The target is an HAD-IA family hydrolase from Actinomadura litoris.

Target sequence: MITRTTCITFDYGGTLSDLYAHPDPELGMRPVTAEAIDTVRALAGQGYRLVLLSNTGPSQDRTRALDRAGVLDVFTALLQSHQTGILKPDPLAYAAVCHAAGCPPEQVMVVGDNYTNDVAGPLAYGMRAAVLRPGGLGPDEHLPYGLHLLRRLTDLPPLLARERQGHRP

Starting binder: GKEKRHVRIELTKPDGSTETIEFDYTIDYDDPDYPEKLNTKAALLLRLARTKDPEERKELIEAIKKVGA

Predicted starting complex, target first:
């Protein structure tokens, strides 16, 4: 193994979508951002397996939003709680990611903005995490081991590229 | 210890109505086979979410309950 991360798991709300955008009336939810489209396409092109892990109700089927954005086909799996019955931060949610992606937890990086669901849960399961904080860390804030700070989703591919430079075949 | 978990799966049918599947299962965090049993439950739950066969659905629910941990 040369690369530590092989699977990127995305939350939807506030991660692939903008919490401050208006919901799209046809979708019934906030659409995928242009930044997210660029990011997931770049990561898929670099060979990462991409999984969506989202706590959802039946009106929030993210398949429709990803399809409209033209990126549904780059995802290995969509794990939506209204379809799976499994909610973050239940450890079954993270186990389902590993099963769907075909990789152990230490090769998974979870990307999201919710601390409980997208940081604490994954870290406790042995995964890695990148928390999206557009305002950055405050002067007294610290990152626990295994957690990365993202100010923008487009910072994720350079972060992963730096990780690959720390490994060799 | 043991912890009871409730599964609620809500699917939209073509006619716009909602189909709901509900059942309970148990997680035993002290079971030495907990990691393997958790992985088996996850696989079964993913298959349950995808099946359209009512008979397979019943079989999968029973299988999830029998895994234990």
């Amino acid at each position: 193994m040369i690369t530590r991360t092989t699977c990127i798991t995305f939350d939807y709300g506030g991660t692939l979508s903008d919490l401050y955008a208006h919901p799209d009336p046809e979708l019934g939810m906030r659409p995928v951002t242009a930044e997210a489209i660029d990011t997931v396409r770049a990561l898929a092109g670099q060979g990462y397996r991409l999984v969506l892990l989202s706590n959802t109700g039946p009106s929030q089927d993210r398949t429709r939003a990803l399809d409209r954005a033209g990126v549904l086909d780059v995802f290995t799996a969509l794990l939506q709680s209204h379809q799976t019955g499994i909610l973050k931060p239940d450890p079954l949610a993270y186990a389902a990611v590993c099963h769907a992606a075909g990789c152990p937890p230490e090769q998974v990086m979870v990307v999201g903005d919710n601390y409980t669901n997208d940081v604490a849960g994954p870290l406790a399961y042995g995964m890695r995490a990148a928390v999206l904080r557009p305002g950055g860390l405050g002067p007294d804030e610290h990152l626990p081991y295994g957690l990365h700070l993202l100010r923008r989703l487009t910072d994720l591919p350079p972060l992963l590229a730096r990780e690959r430079q720390g490994h060799r075949p | 210890g043991k912890e009871k978990r409730h599964v609620r799966i809500e699917l939209t049918k073509p006619d716009g109505s909602t189909e709901t599947i509900e059942f309970d299962y148990t997680i035993d965090y002290d079971d030495p086979d907990y990691p393997e049993k958790l992985n088996t439950k996850a696989a079964l739950l993913l298959r349950l979410a995808r099946t359209k066969d009512p008979e397979e659905r019943k079989e999968l629910i029973e299988a999830i309950k029998k895994v234990g941990a």

Every structure and binding outcome here comes from prediction, and none has been measured.

Our model estimates that the first swap, L38F, diminishes binding. It replaces a leucine in the binder's first helix with a larger aromatic residue. Neither the starting binder nor the variant docks reliably, so no contacts explain the drop, and the start remains the parent sequence.

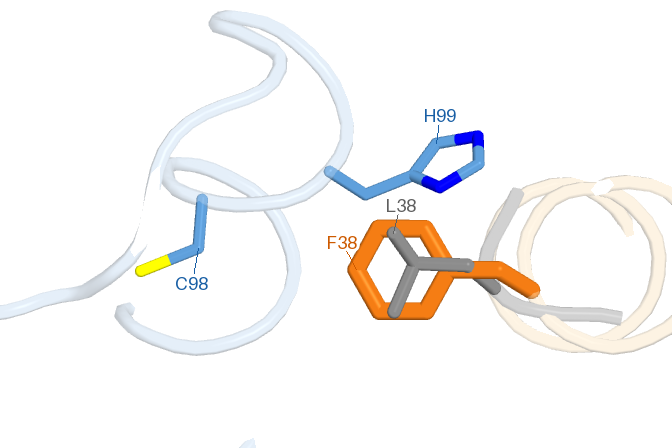
L38F near target C98 and H99, with the old binder overlaid on the new pose, the old side chain gray, the new one orange and target residues blue. The close-ups each come from a single predicted structure, whose polar contacts are dashed; the text follows the consensus of the predictions, so the two can differ.

With L38H, the predicted complex seems more loosely bound. Histidine puts a polar ring at the same helix position, but the binder still finds no settled placement, and the cause is unclear.

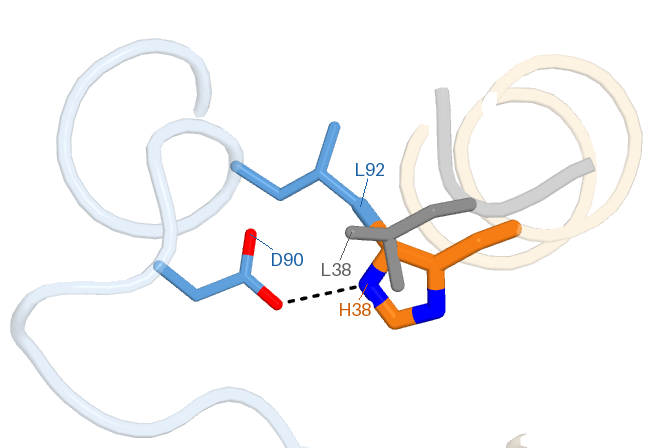
L38H near target D90 and L92, with the old binder overlaid on the new pose.

The predicted affinity conferred by A42Y trails that of the parent sequence. This step greatly enlarges a side chain one turn along the helix. The pose stays uncertain, so a clash cannot be established.

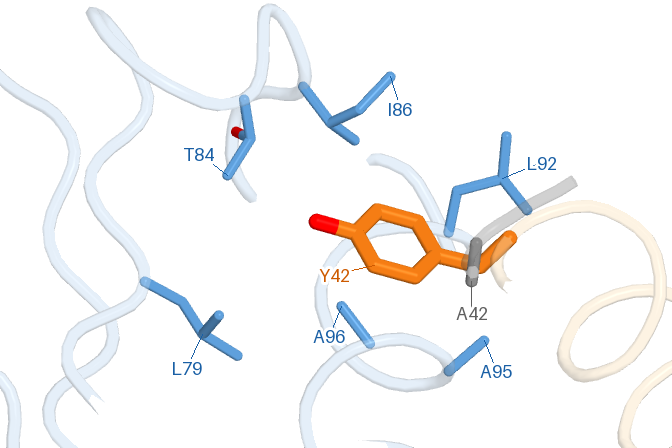
A42Y among target L79, T84, I86, L92, A95 and A96.

For A42P, the computed binding outlook is likely negative. Proline lacks a backbone NH and may disturb the helix, although without a reliable pose this is only an inference from general chemistry.

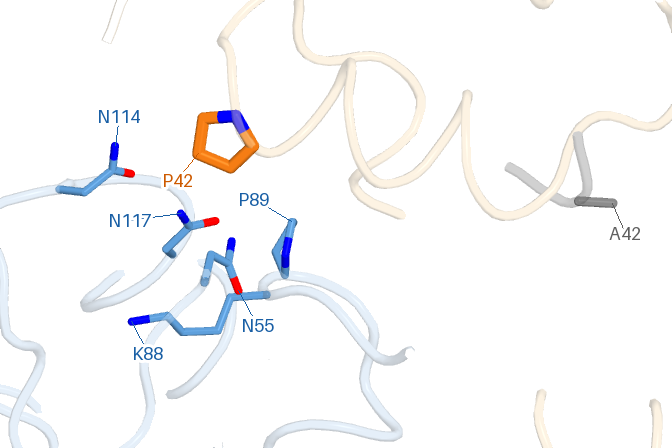
A42P near target N55, K88, P89, N114 and N117, with the old binder overlaid on the new pose.

Consider Y25N, which is predicted to worsen binding. It trades an aromatic ring on the binder's second strand for a short amide. Docking is again too uncertain to say why this matters.

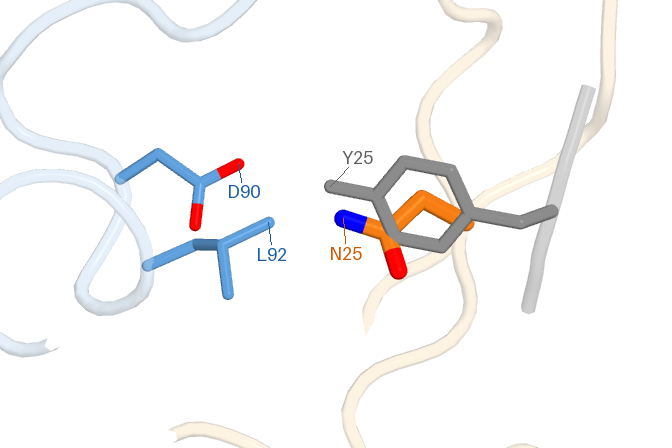
Y25N beside target D90 and L92.

Our model estimates that P35K boosts binding greatly. The binder now docks in a defined way, with K35 in its first helix lying against target P105 and Y125 and hydrogen bonding to the Y125 backbone. Lysine plausibly suits this spot because its long chain can cover the rings while its amine reaches a carbonyl. P35K enters the parent sequence.

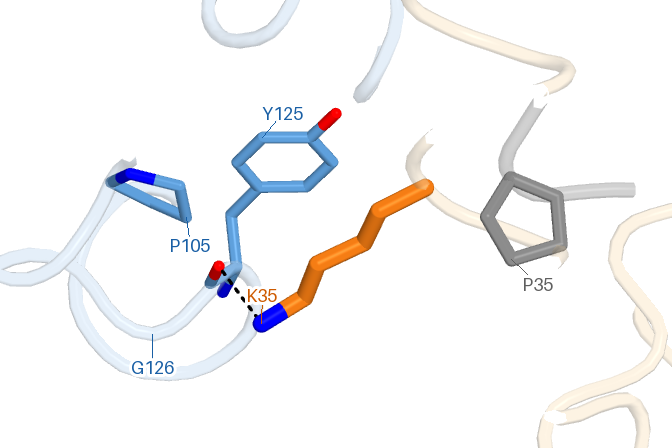
P35K beside target P105, Y125 and G126.

With A43S, the modelled complex seems about as tightly bound. Alanine and serine both rest against target H99, suggesting that this helix position has room for a hydroxyl but gains nothing from it. The parent sequence keeps alanine.

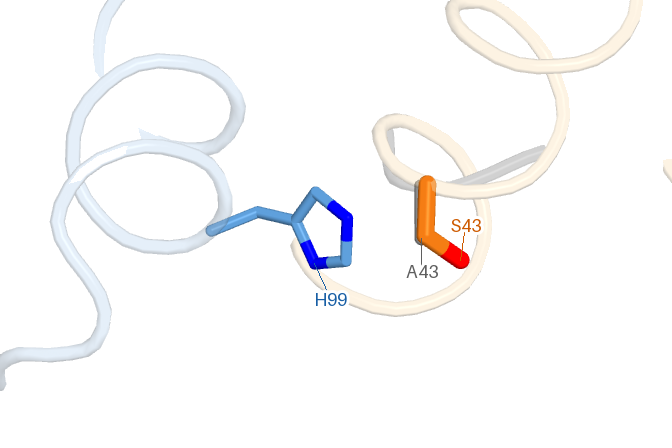
A43S beside target H99.

The predicted affinity conferred by L45N falls far below that of the parent sequence. Binder L45, in the first helix, presses against target I86 and L92. Asparagine holds no lasting contact, and the binder shifts to another pose. A short polar amide is probably a poor partner for these two aliphatic side chains.

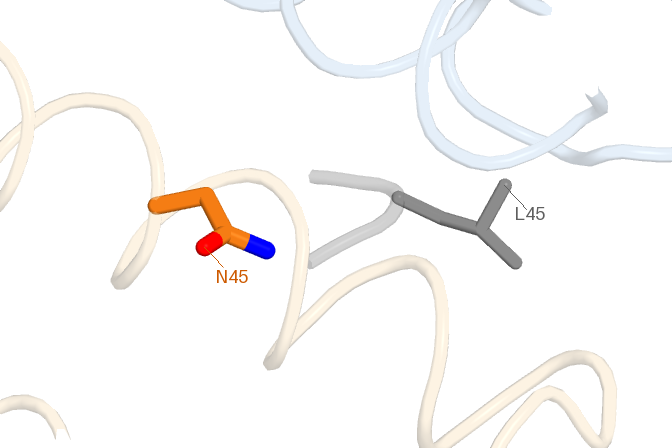
L45N, with the old binder overlaid on the new pose and no target residue close enough to draw.

For K35N, the computed binding outlook is likely negative. Asparagine gives up the contacts with target P105 and Y125, including the hydrogen bond, perhaps because it cannot reach. Elsewhere, binder L46 leaves target L79 and T84. Binder I9 picks up target Q83 and T84, and binder E10 meets target P58, but these gains evidently do not compensate.

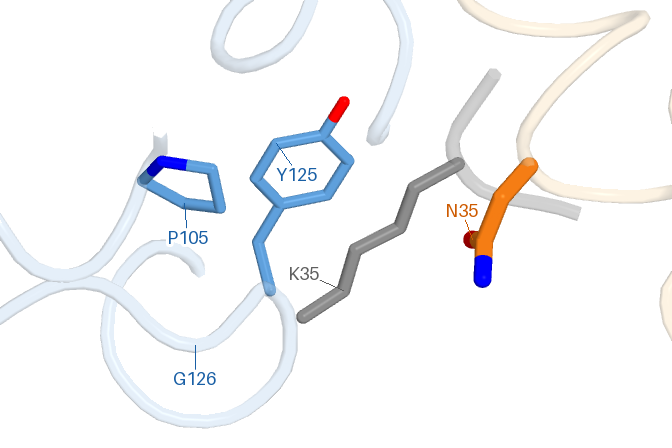
K35N near target P105, Y125 and G126.

Consider K35F, which is expected to worsen binding sharply. Phenylalanine still touches target Y125, but loses P105 and has no side-chain donor for the backbone hydrogen bond. Binder I9 also leaves target G85, and binder Y25 loses its hydrogen bond to target D90. Nonpolar contact alone appears insufficient at position 35.

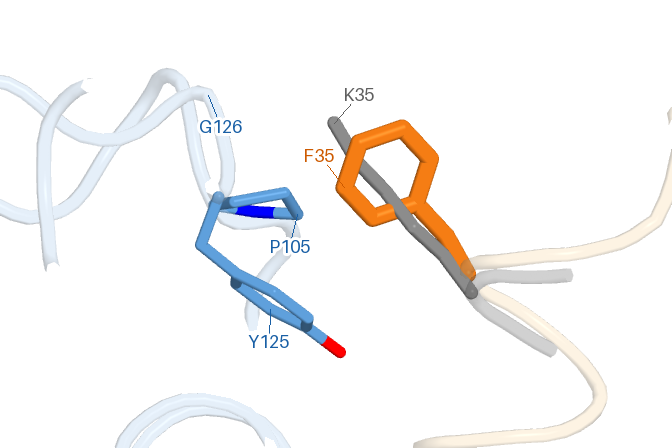
K35F near target P105, Y125 and G126.

Our model estimates that L38R greatly diminishes binding. In the parent sequence, binder L38 sits against target L92 and Y125, whereas with arginine the binder has no dependable pose. A long, charged side chain probably fits this hydrophobic surface badly. Given the earlier, less certain phenylalanine and histidine results, leucine's shape may matter too.

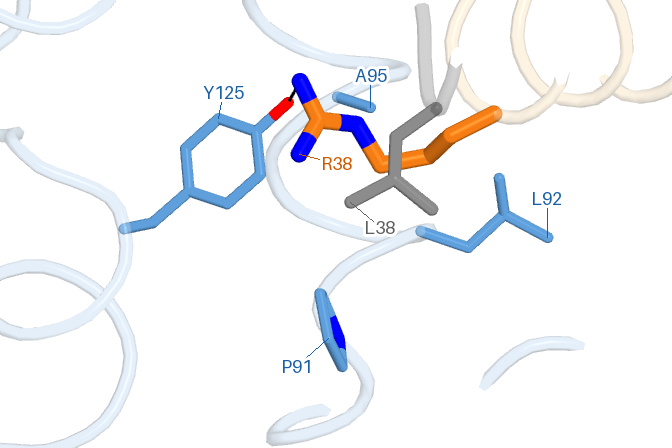
L38R near target P91, L92, A95 and Y125.

With I27T, the predicted complex seems more loosely bound. Binder I27, on the second strand, touches target P91, and the smaller, more polar threonine lets go, presumably for lack of nonpolar reach. Binder I9 moves from target G85 to Q83 and T84, binder E10 gains target P58, and binder L46 loses target T84, so the effect extends beyond one contact.

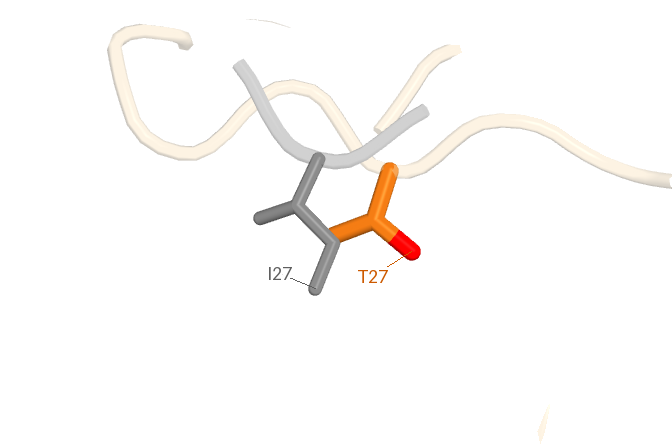
I27T, with the old binder overlaid on the new pose and no target residue close enough to draw.

The predicted affinity conferred by K35E falls well short of that of the parent sequence. Lysine's contacts with target P105 and Y125 give way to an uncertain pose. A carboxylate cannot donate a hydrogen bond to a backbone carbonyl. Together with proline, asparagine and phenylalanine, this suggests that the position needs both reach and a donor, and perhaps positive charge.

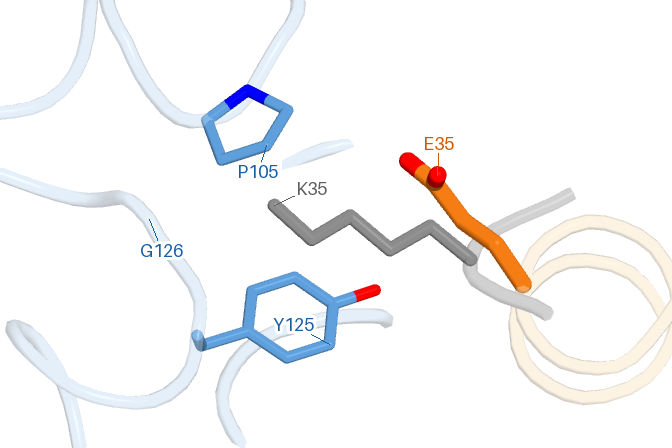
K35E near target P105, Y125 and G126.

For N39R, the computed binding outlook is likely positive. Asparagine at this helix position touches only target H99. Arginine keeps that contact, extends to target C98 and hydrogen bonds to its backbone. C98 lies near the end of a target helix, where exposed carbonyls could welcome a long, positively charged donor. N39R joins P35K in the parent sequence.

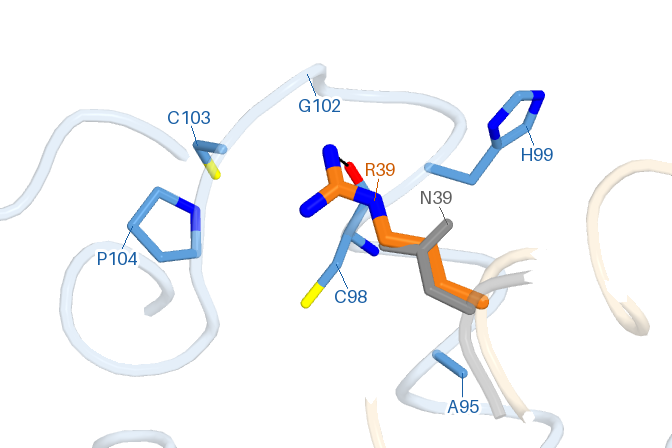
N39R among target A95, C98, H99, G102, C103 and P104.

Consider K41Y, which is predicted to improve binding. Both residues at this helix position lie against target L92, but a tyrosine ring probably offers it a broader, more rigid nonpolar face. Neighboring binder A42 now reaches L92 as well, while binder I9 loses target G85. The swap is carried into the parent sequence.

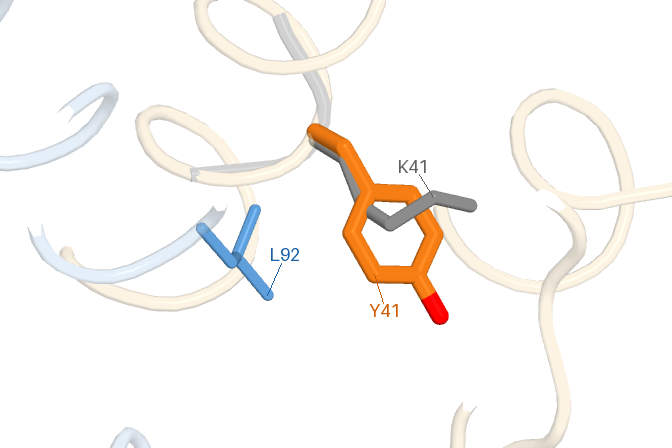
K41Y beside target L92.

Our model estimates that A42S diminishes binding. Binder A42 nestles against target L92, A95 and A96, and serine keeps the two alanines but loses L92. The site seems to prefer a small, nonpolar, helix-friendly residue. That reading also fits tyrosine and proline, though both were tried before the binder had a reliable pose. Alanine stays.

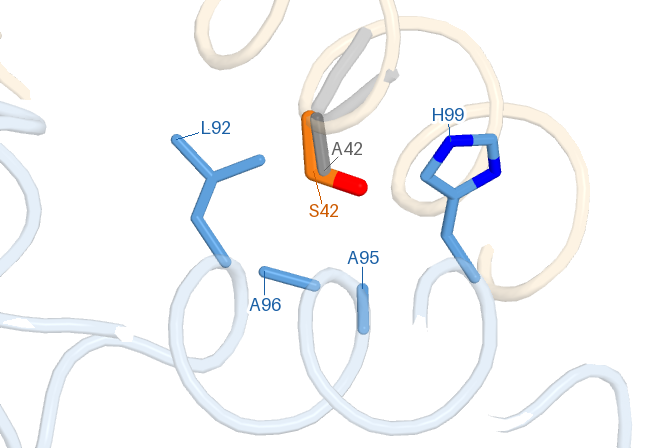
A42S among target L92, A95, A96 and H99.

The best design overall carries P35K+N39R+K41Y. It is predicted to bind far better than the start, with a confidently modelled interface.

Final binder: GKEKRHVRIELTKPDGSTETIEFDYTIDYDDPDYKEKLRTYAALLLRLARTKDPEERKELIEAIKKVGA

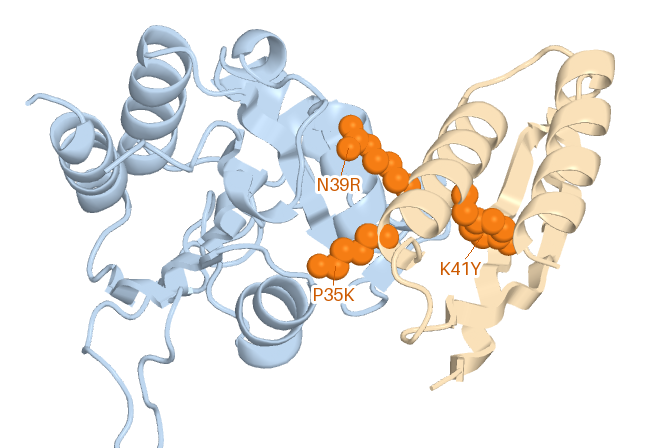
The final complex, with the target pale blue, the binder pale orange and the side chains that differ from the start as orange spheres.

The predictions favor a binder helix that covers the hydrophobic surface around target L92. Binder L38 meets target P91 and L92, Y41 lies on L92, A42 fits against L92, A95 and A96, and L45 bridges I86 and L92. They point to leucine at 38 and 45, an aromatic ring at 41 and alanine at 42. Nearby, binder L46 covers target L79 and T84, though it was never varied, and position 43 accepts alanine or serine against target H99.

Beside this patch, the predictions favor long, positively charged donors that reach the target's backbone: binder K35 to target Y125, and binder R39 to target C98. The binder's strands add support, with Y25 hydrogen bonding to target D90 and touching L92, and I27 supplying nonpolar contact with target P91. Binder R5, V7 and I9 meet target D90, G85 and T84 respectively, but their preferences are untested.

The predictions argue most strongly against arginine at binder position 38, asparagine at 45, and phenylalanine or glutamate at 35. They also discourage a short amide at 35 and even modest added polarity at 27 or 42.